# Reshaping a minibinder for an Xre family regulator

Our target is a DNA-binding Xre family transcriptional regulator from Pseudonocardiaceae.

Target sequence: MQIEWRLRKVMASRDIWSATELRELLMQRVGFEISLQSVSDLVKKQPVQVKMATLQALCTTLQCTPNELFGIDTPRDVSLVEPDDAKSRDET

Starting minibinder, 66 residues: RSIYNEAALFDSPEERVRFFKERGATREDLEELERKWEEFRDSPDEDGREFLEELMRELERALEES

Co-folded model of the target and the binder:
């Protein structure tokens, strides 16, 4: 299983098409200082990790939820995965 | 917010073409996207230009198939 990082798609949905634009908006809307190279890496690559502060800044800047930044690379057909006992999903 | 902005959220060309068809994309939508692409014609950010170009091809395909 691999979680999809959807930053580029969410950016495009907000009419943001470059790392330069995103970096400027992160500074303007949140005051979040980050290098262009770091933003470019976030946009172009599947990150190994994302700091919660970075995730918060992205969500605020893009007006999105964390759910919009992540896709699940697992079967979406939950009829195979969940018996009608949805309470069992709260186990870890 | 334009139709191609929403289309960008889908993973694949086939999904995006289907989306454009289902939403009733028009020639005006393609012209709007072309204007956006022109803003990035000279941009060093190749990934953004390539994504815009991909969307342009997909929207054009949807118009021809609709």
């Amino acid at each position: 299983m691999q979680i999809e990082w959807r930053l580029r798609k969410v950016m495009a949905s907000r009419d943001i098409w470059s790392a330069t634009e995103l970096r400027e908006l992160l500074m303007q809307r949140v005051g979040f200082e980050i290098s262009l190279q770091s933003v470019s890496d976030l946009v172009k690559k599947q990150p190994v990790q994302v700091k919660m502060a970075t995730l918060q800044a992205l969500c605020t800047t893009l007006q999105c939820t964390p759910n919009e930044l992540f896709g699940i690379d697992t079967p979406r057909d939950v009829s195979l995965v969940e018996p009608d006992d949805a309470k069992s999903r709260d186990e870890t | 917010r334009s139709i191609y902005n929403e289309a960008a959220l889908f993973d694949s060309p086939e999904e995006r073409v289907r989306f454009f068809k289902e939403r009733g994309a028009t020639r005006e939508d393609l012209e709007e996207l072309e204007r956006k692409w022109e803003e990035f014609r000279d941009s060093p950010d190749e990934d953004g230009r390539e994504f815009l170009e991909e969307l342009m091809r997909e929207l054009e395909r949807a118009l021809e198939e609709s």

Every structure here is computed, and every verdict on binding is a prediction drawn from a modeled interface, not a measurement.

## N5I + L9D + F51L

We begin with three binder residues. Asn5 hydrogen-bonds to the target's Asp15 and Ala12 backbone, Leu9 lies against its Lys9, Val10 and Ser13, and Phe51 covers its Arg8, Ala12 and Trp17.

Under these replacements, predicted binding is far worse. Ile5 loses the hydrogen bonds, Asp9 trades packing for a salt bridge to target Arg6, and Leu51 reaches only Trp17. One new charge pair probably cannot repay all that, and the starting design remains the current lead.

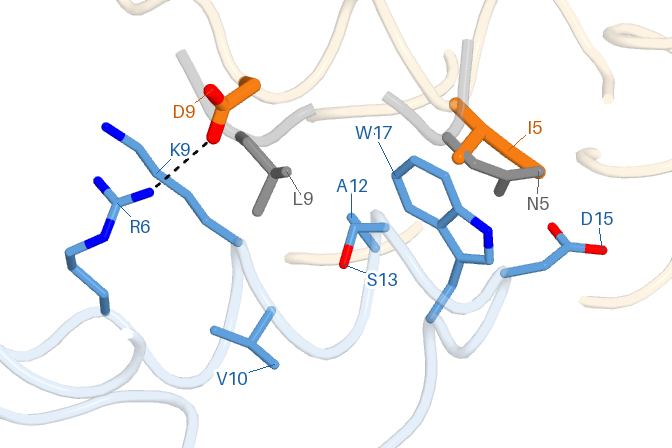
N5I and L9D near target Arg6, Ser13 and Asp15, with old side chains gray, new ones orange and target residues blue. The close-ups each come from a single predicted structure, whose polar contacts are dashed; some don't hold up in repeat predictions, and the text doesn't count them.

## N5H + L9D + F51W

Take the same three binder positions, now with rings replacing the hydrogen-bonding Asn5 and the packed Phe51.

This mutant is predicted to be a much weaker hit than the current lead. His5 bonds to target Asp15 and Trp51 keeps the old ring's partners, so suspicion falls on Asp9. In both mutants it sheds its packing and pairs with target Arg6, while binder Asp11 loses that partner.

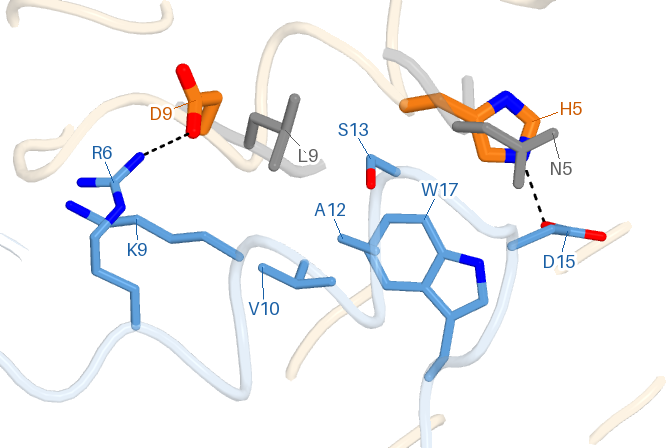
N5H and L9D near target Arg6, Asp15 and Trp17.

## R1V + L9F + D11E

Binder Arg1 sits near a like charge, target Arg14. Binder Leu9 occupies the patch around target Val10, and binder Asp11 forms salt bridges with target Arg6 and Lys9.

The replacements sharply weaken predicted binding. Yet Val1 removes the repulsion, Glu11 keeps both bridges, and Phe9 loses only the contact with Lys9. The contacts don't explain so large a drop.

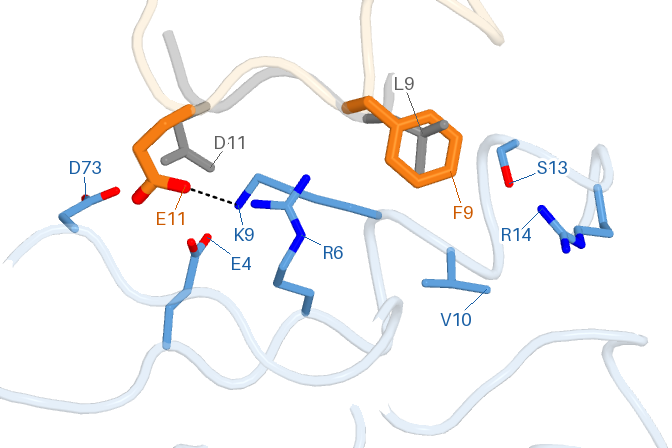
L9F and D11E near target Arg6, Lys9, Val10 and Ser13.

## R1P + E39R + F40D

Binder Arg1 changes again, along with two helix 3 residues: Glu39, which has no lasting target partner, and Phe40, which rests against target Trp17 and Glu21.

With these, modeled binding is much worse. None of the new side chains engages the target. Losing the ring beside Trp17 may matter in this design, though proline or the charge reversal could also contribute.

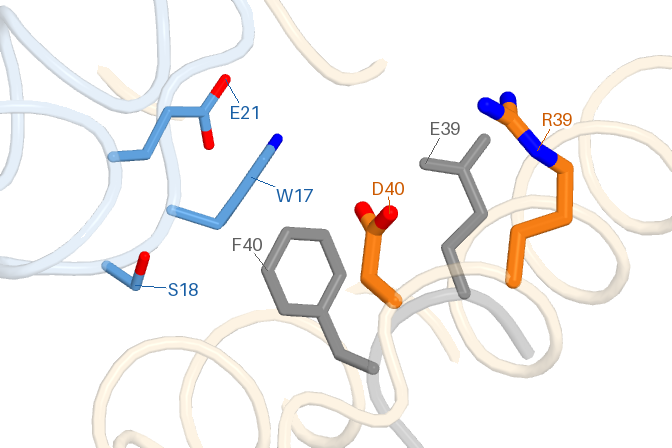
F40D and E39R near target Trp17, Ser18 and Glu21.

## R1P + E46D + F51L

Now the same replacement of binder Arg1 joins two in helix 4, where Glu46 is free of the target and Phe51 spans target Arg8, Ala12 and Trp17.

We get a weaker predicted hit than the current lead. Leu51 no longer reaches Ala12, and binder Asp47 loses its bridge to Arg8. A leucine may cover this surface less well than a flat ring.

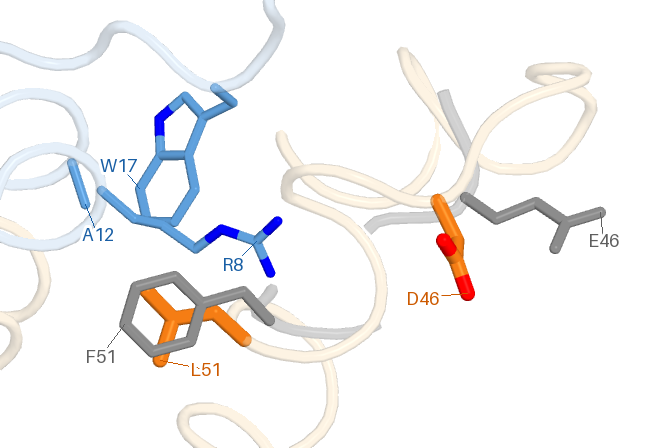
F51L and E46D near target Arg8, Ala12 and Trp17.

## N5Q + P44M + G48M

Binder Asn5 bonds to target Ala12 and Asp15. Binder Pro44, in the loop before helix 4, makes no sustained contact, and Gly48, within that helix, only grazes target Trp17.

These replacements strengthen predicted binding, and the mutant becomes the current lead. Met48 nestles among the target's Arg8, Met11, Ala12, Trp17 and Val43, and Met44 also leans on Trp17. Gln5 bonds to the target's Ser13 backbone, while binder Tyr4 picks up Asp15. Filling the space beside glycine with a flexible, nonpolar chain is an attractive explanation, but the three changes share the credit.

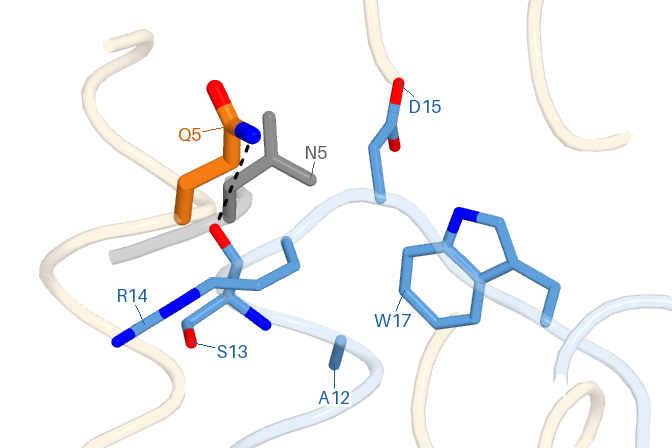
N5Q near target Ala12, Ser13 and Asp15.

## L9E + D45N + L55T

In the current lead, binder Leu9 meets target Val10 and Ser13. Binder Asp45 hydrogen-bonds to the backbone of target Trp17 and Ala19, and binder Leu55 brushes Trp17.

Under this set, predicted binding is far worse, and no reliable bound structure emerges. We can only infer that making two leucines polar while neutralizing the loop aspartate removes too much support.

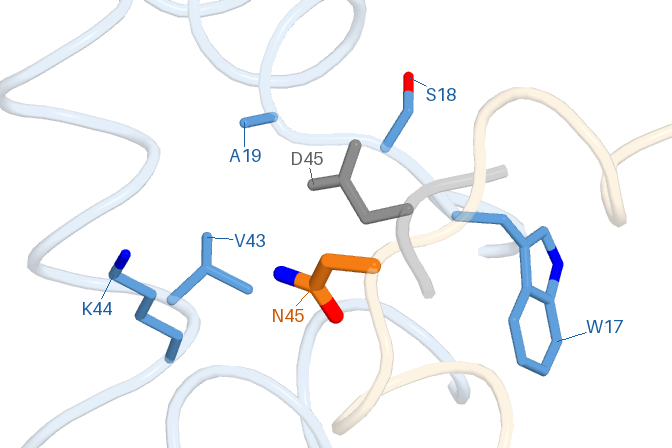
D45N near target Trp17, Ser18 and Ala19.

## E6Q + E46D + M48L

Binder Glu6 and Glu46 have no regular target partners, whereas Met48 fills the hollow between target Met11 and Trp17.

This binder is predicted to be a weaker hit than the current lead. Leu48 keeps most partners but exchanges target Ala12 for Ser18, and binder Asp45 loses its backbone bond to Trp17. A branched chain may fit less comfortably and displace the neighboring loop.

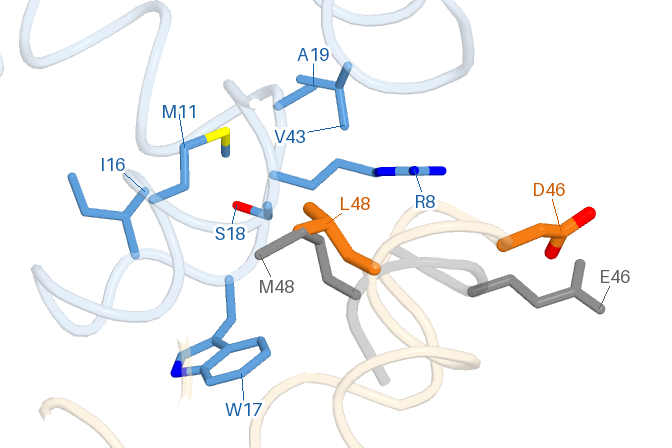
M48L and E46D near target Met11, Trp17, Ser18 and Val43.

## K36Y + M44A + D45K

Here binder Lys36 forms a salt bridge with target Asp15, Met44 rests on target Trp17, and Asp45 grips the target backbone from Trp17 to Ala19.

The replacements greatly weaken predicted binding, leaving the docking uncertain. Plausibly, they undo three neighboring supports at once: a charge pair, nonpolar cover, and a carboxylate whose hydrogen-bond acceptor role lysine cannot fill.

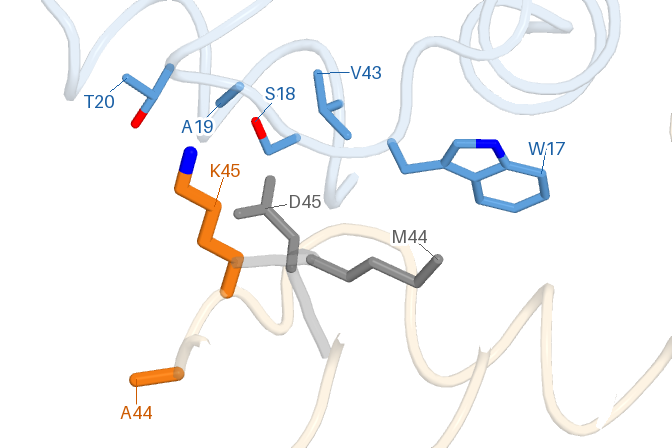
D45K and M44A near target Trp17, Ser18 and Ala19.

## F40D + M48G + F51L

Binder Phe40 no longer holds the target in the current lead. Met48 sits in its hollow beside target Trp17, and binder Phe51 now contacts target Lys9 and Ala12.

With this trio, computed binding is worse. Gly48 only skims target Arg8 and Trp17, Leu51 shifts to Trp17, and binder Tyr4 and Gln5 lose their hydrogen bonds. Emptying the hollow probably loosens the wider interface.

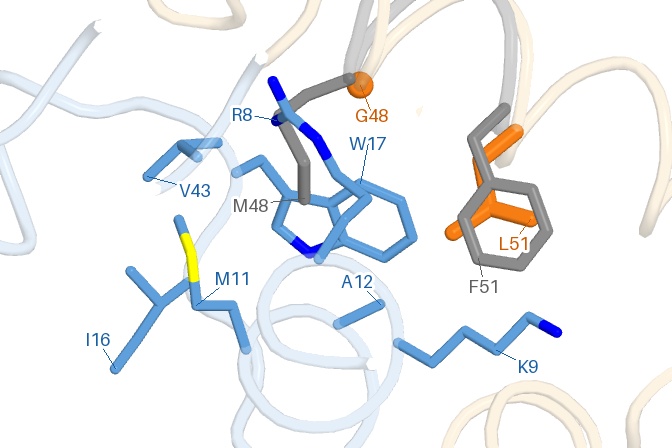
M48G and F51L near target Arg8, Met11, Ala12 and Trp17.

## E38N + F40D + E58D

Next come binder Glu38 and Phe40 in helix 3 and Glu58 in helix 4, none in sustained contact with the target.

The mutant is a stronger predicted hit and takes over as the current lead. The new residues also stay clear of the target, and binder Asp47 even loses its bridge to target Arg8, so contacts don't explain the gain. Notice that F40D appeared in two losing mutants: a verdict on a group need not apply to each member.

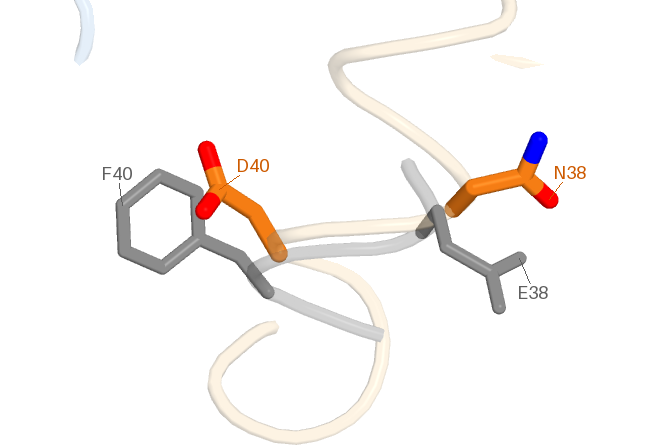
F40D and E38N, with no target residue close enough to draw.

## Y4L + F10Q + D11E

Binder Tyr4 hydrogen-bonds to target Asp15. In the loop after helix 1, binder Phe10 lightly touches target Arg6 and Lys9, and Asp11 bridges to both.

These replacements weaken predicted binding. Leu4 has no hydroxyl and loses touch with the target, Gln10 remains peripheral, and Glu11 keeps the bridge to Arg6 but not to Lys9. The missing polar links are a likely cost.

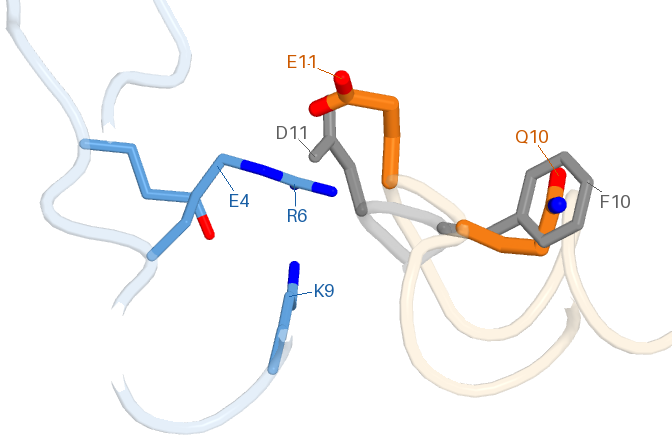
D11E and F10Q near target Glu4, Arg6 and Lys9.

## D11Y + M48T + L52Y

Binder Asp11 pairs with target Arg6 and Lys9, while binder Met48 and Leu52 both lie against target Trp17.

Under these changes, predicted binding is much worse, and the model cannot place the binder with confidence. Tyrosine cannot make aspartate's salt bridges, threonine is probably too short for the hollow, and a ring at 52 may crowd Trp17. We can't separate their effects.

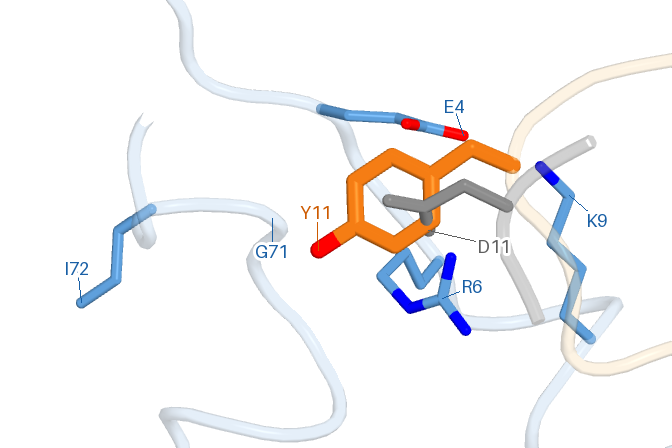
D11Y near target Glu4, Arg6 and Lys9.

## M48G + F51L + D58N

We return to binder Met48, beside target Met11 and Trp17, and Phe51, over target Lys9 and Ala12. Binder Asp58, away from the interface, changes too.

This is a weaker predicted hit than the current lead. Again Gly48 leaves the hollow vacant, Leu51 misses Ala12, and binder Tyr4 releases target Asp15. Seeing this with different accompanying replacements suggests that the Met48 and Phe51 pair matters.

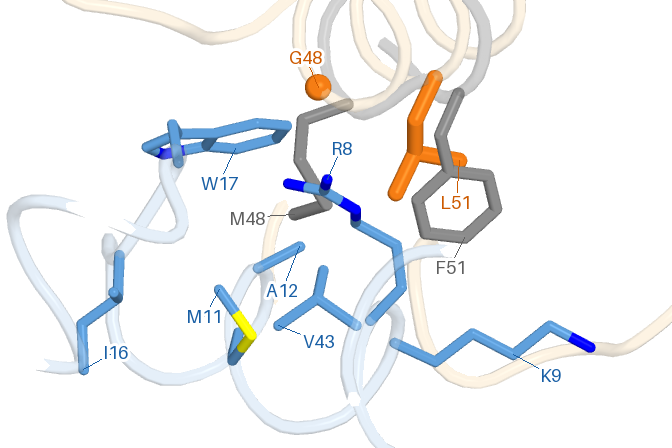
M48G and F51L near target Arg8, Met11, Ala12 and Trp17.

## R1S + I3L + D47A

Binder Arg1 and Ile3 have no lasting target contacts at this point, and binder Asp47 only skirts target Arg8 and Lys44.

The replacements strengthen predicted binding, so all three enter the current lead. Ser1 and Leu3 stay off the target and Ala47 touches it lightly. Binder Met48 regains target Val43, although binder Asp11 loses its bridge to Lys9. Alanine favors helices and may seat helix 4 better than an unpaired aspartate, but no mutant tests it alone.

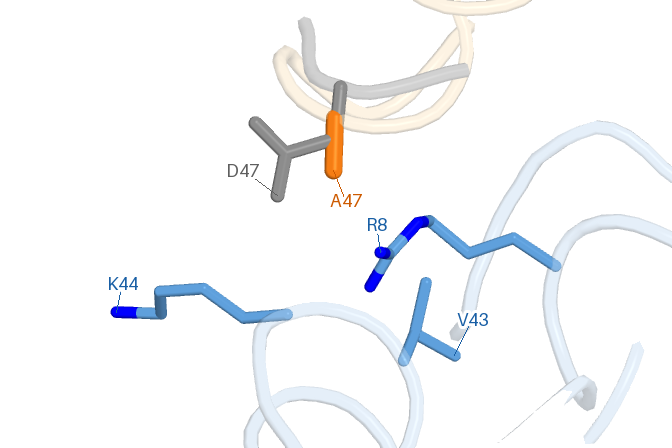
D47A near target Arg8, Val43 and Lys44.

## Y4N + R16F + M44L

Binder Tyr4 bonds to target Asp15 and, like binder Met44, touches target Trp17. Binder Arg16 sits near the like charge of target Lys9.

With these, predicted binding is far worse, and no dependable complex forms in the model. Asparagine probably lacks tyrosine's reach, and leucine may fit Trp17 differently from methionine. Any relief of repulsion appears insufficient.

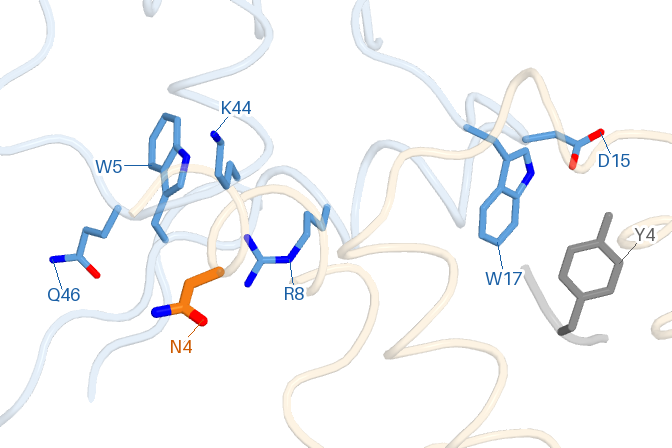
Y4N near target Asp15 and Trp17, with the mutant overlaid on the earlier design's pose.

## R16Q + F51L + L55V

Binder Arg16, near target Lys9, changes again. So do binder Phe51, against target Lys9 and Ala12, and Leu55, at the fringe of target Trp17.

This mutant makes a weaker predicted hit than the current lead. Gln16 removes the repulsion, but Val55 loses the target, Leu51 misses Ala12, and binder Ala8 slips off target Ala12 and Ser13. The smaller side chains may leave this surface poorly covered.

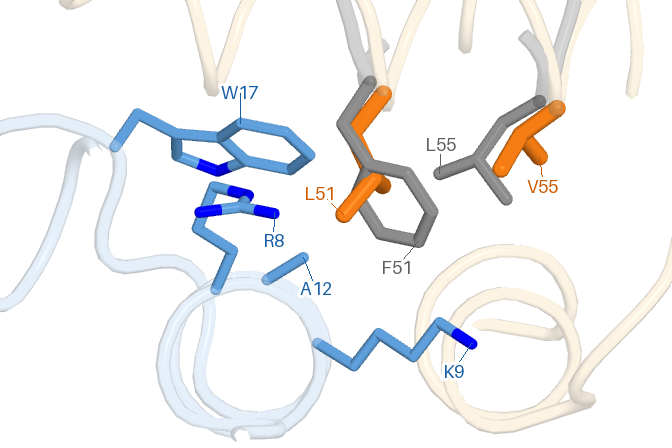
F51L and L55V near target Arg8, Lys9, Ala12 and Trp17.

## L9M + D45E + F51A

Binder Leu9 contacts target Val10 and Ser13, Asp45 bonds to the backbone of target Trp17 and Ala19, and Phe51 covers target Lys9 and Ala12.

These replacements weaken predicted binding. Met9 keeps leucine's contacts and adds Lys9, but Glu45 loses the bond to Trp17 and Ala51 hardly reaches the target. Binder Met48 also lets go of Ala12. The missing ring and altered loop are the likelier costs.

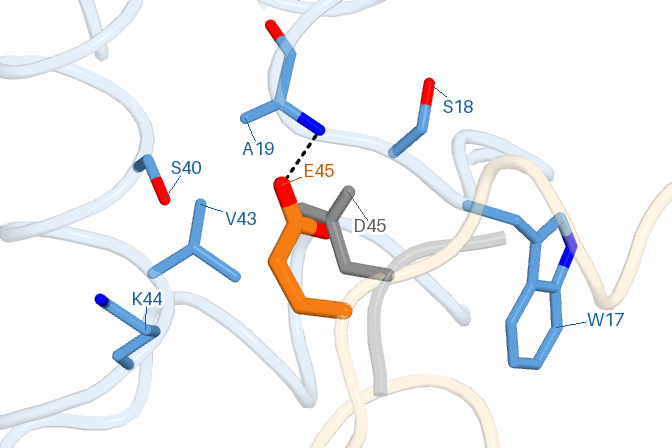
D45E near target Trp17, Ser18, Ala19 and Lys44.

## K36I + A47P + L52F

Binder Lys36 pairs with target Asp15 and lies along target Trp17, which binder Leu52 also touches. Binder Ala47 sits lightly by target Arg8, Val43 and Lys44.

Under this combination, predicted binding is worse. Pro47 meets Lys44 and Phe52 keeps Trp17, but Ile36 loses both partners. The broken salt bridge is a plausible cause, though proline could also disturb helix 4.

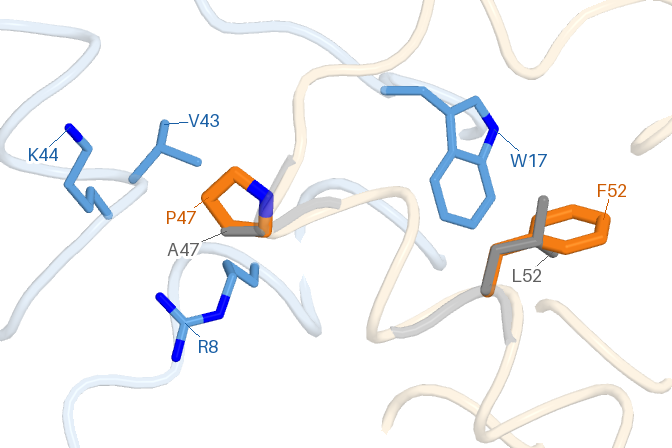
A47P and L52F near target Arg8, Trp17 and Lys44.

## The resulting design

The best design carries N5Q + P44M + G48M, then E38N + F40D + E58D, then R1S + I3L + D47A. It is predicted to bind far better than the start, with a confidently modeled interface.

Final sequence: SSLYQEAALFDSPEERVRFFKERGATREDLEELERKWNEDRDSMDEAMREFLEELMRDLERALEES

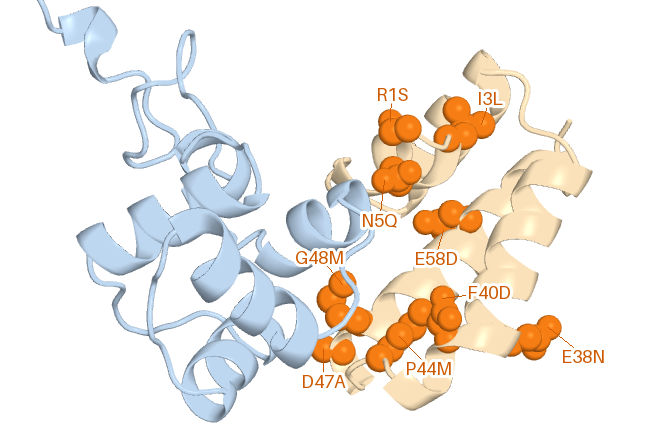
The whole final complex, with the target pale blue, the binder pale orange and side chains that differ from the start as orange spheres.

## What this target wants

The predictions favor nonpolar cover around the target's Trp17 and Ala12. On the binder, that means methionine at 48, reaching toward target Met11 and Val43, with Met44 and Leu52 against the tryptophan and phenylalanine at 51 over the alanine. Along helix 1, they favor a small Ala8 and leucine at 9, facing the target's Ala12, Ser13 and Val10.

Around that core, the favored polar links run from binder Tyr4 and Lys36 to target Asp15, from binder Gln5 to the target's Ser13 backbone, and from binder Asp11 to target Arg6. A short aspartate at binder position 45 holds the target loop from Trp17 to Ala19. Binder position 47 does well as alanine, without a salt bridge.

The predictions argue against an acid at binder position 9, a shorter or branched residue at 48, a smaller one at 51, and losing the polar groups at 4, 11, 36 or 45. Even lengthening those two aspartates to glutamate appears only in losing mutants. Because the replacements always came in groups, these are recurring predicted preferences, and no single residue's contribution is established.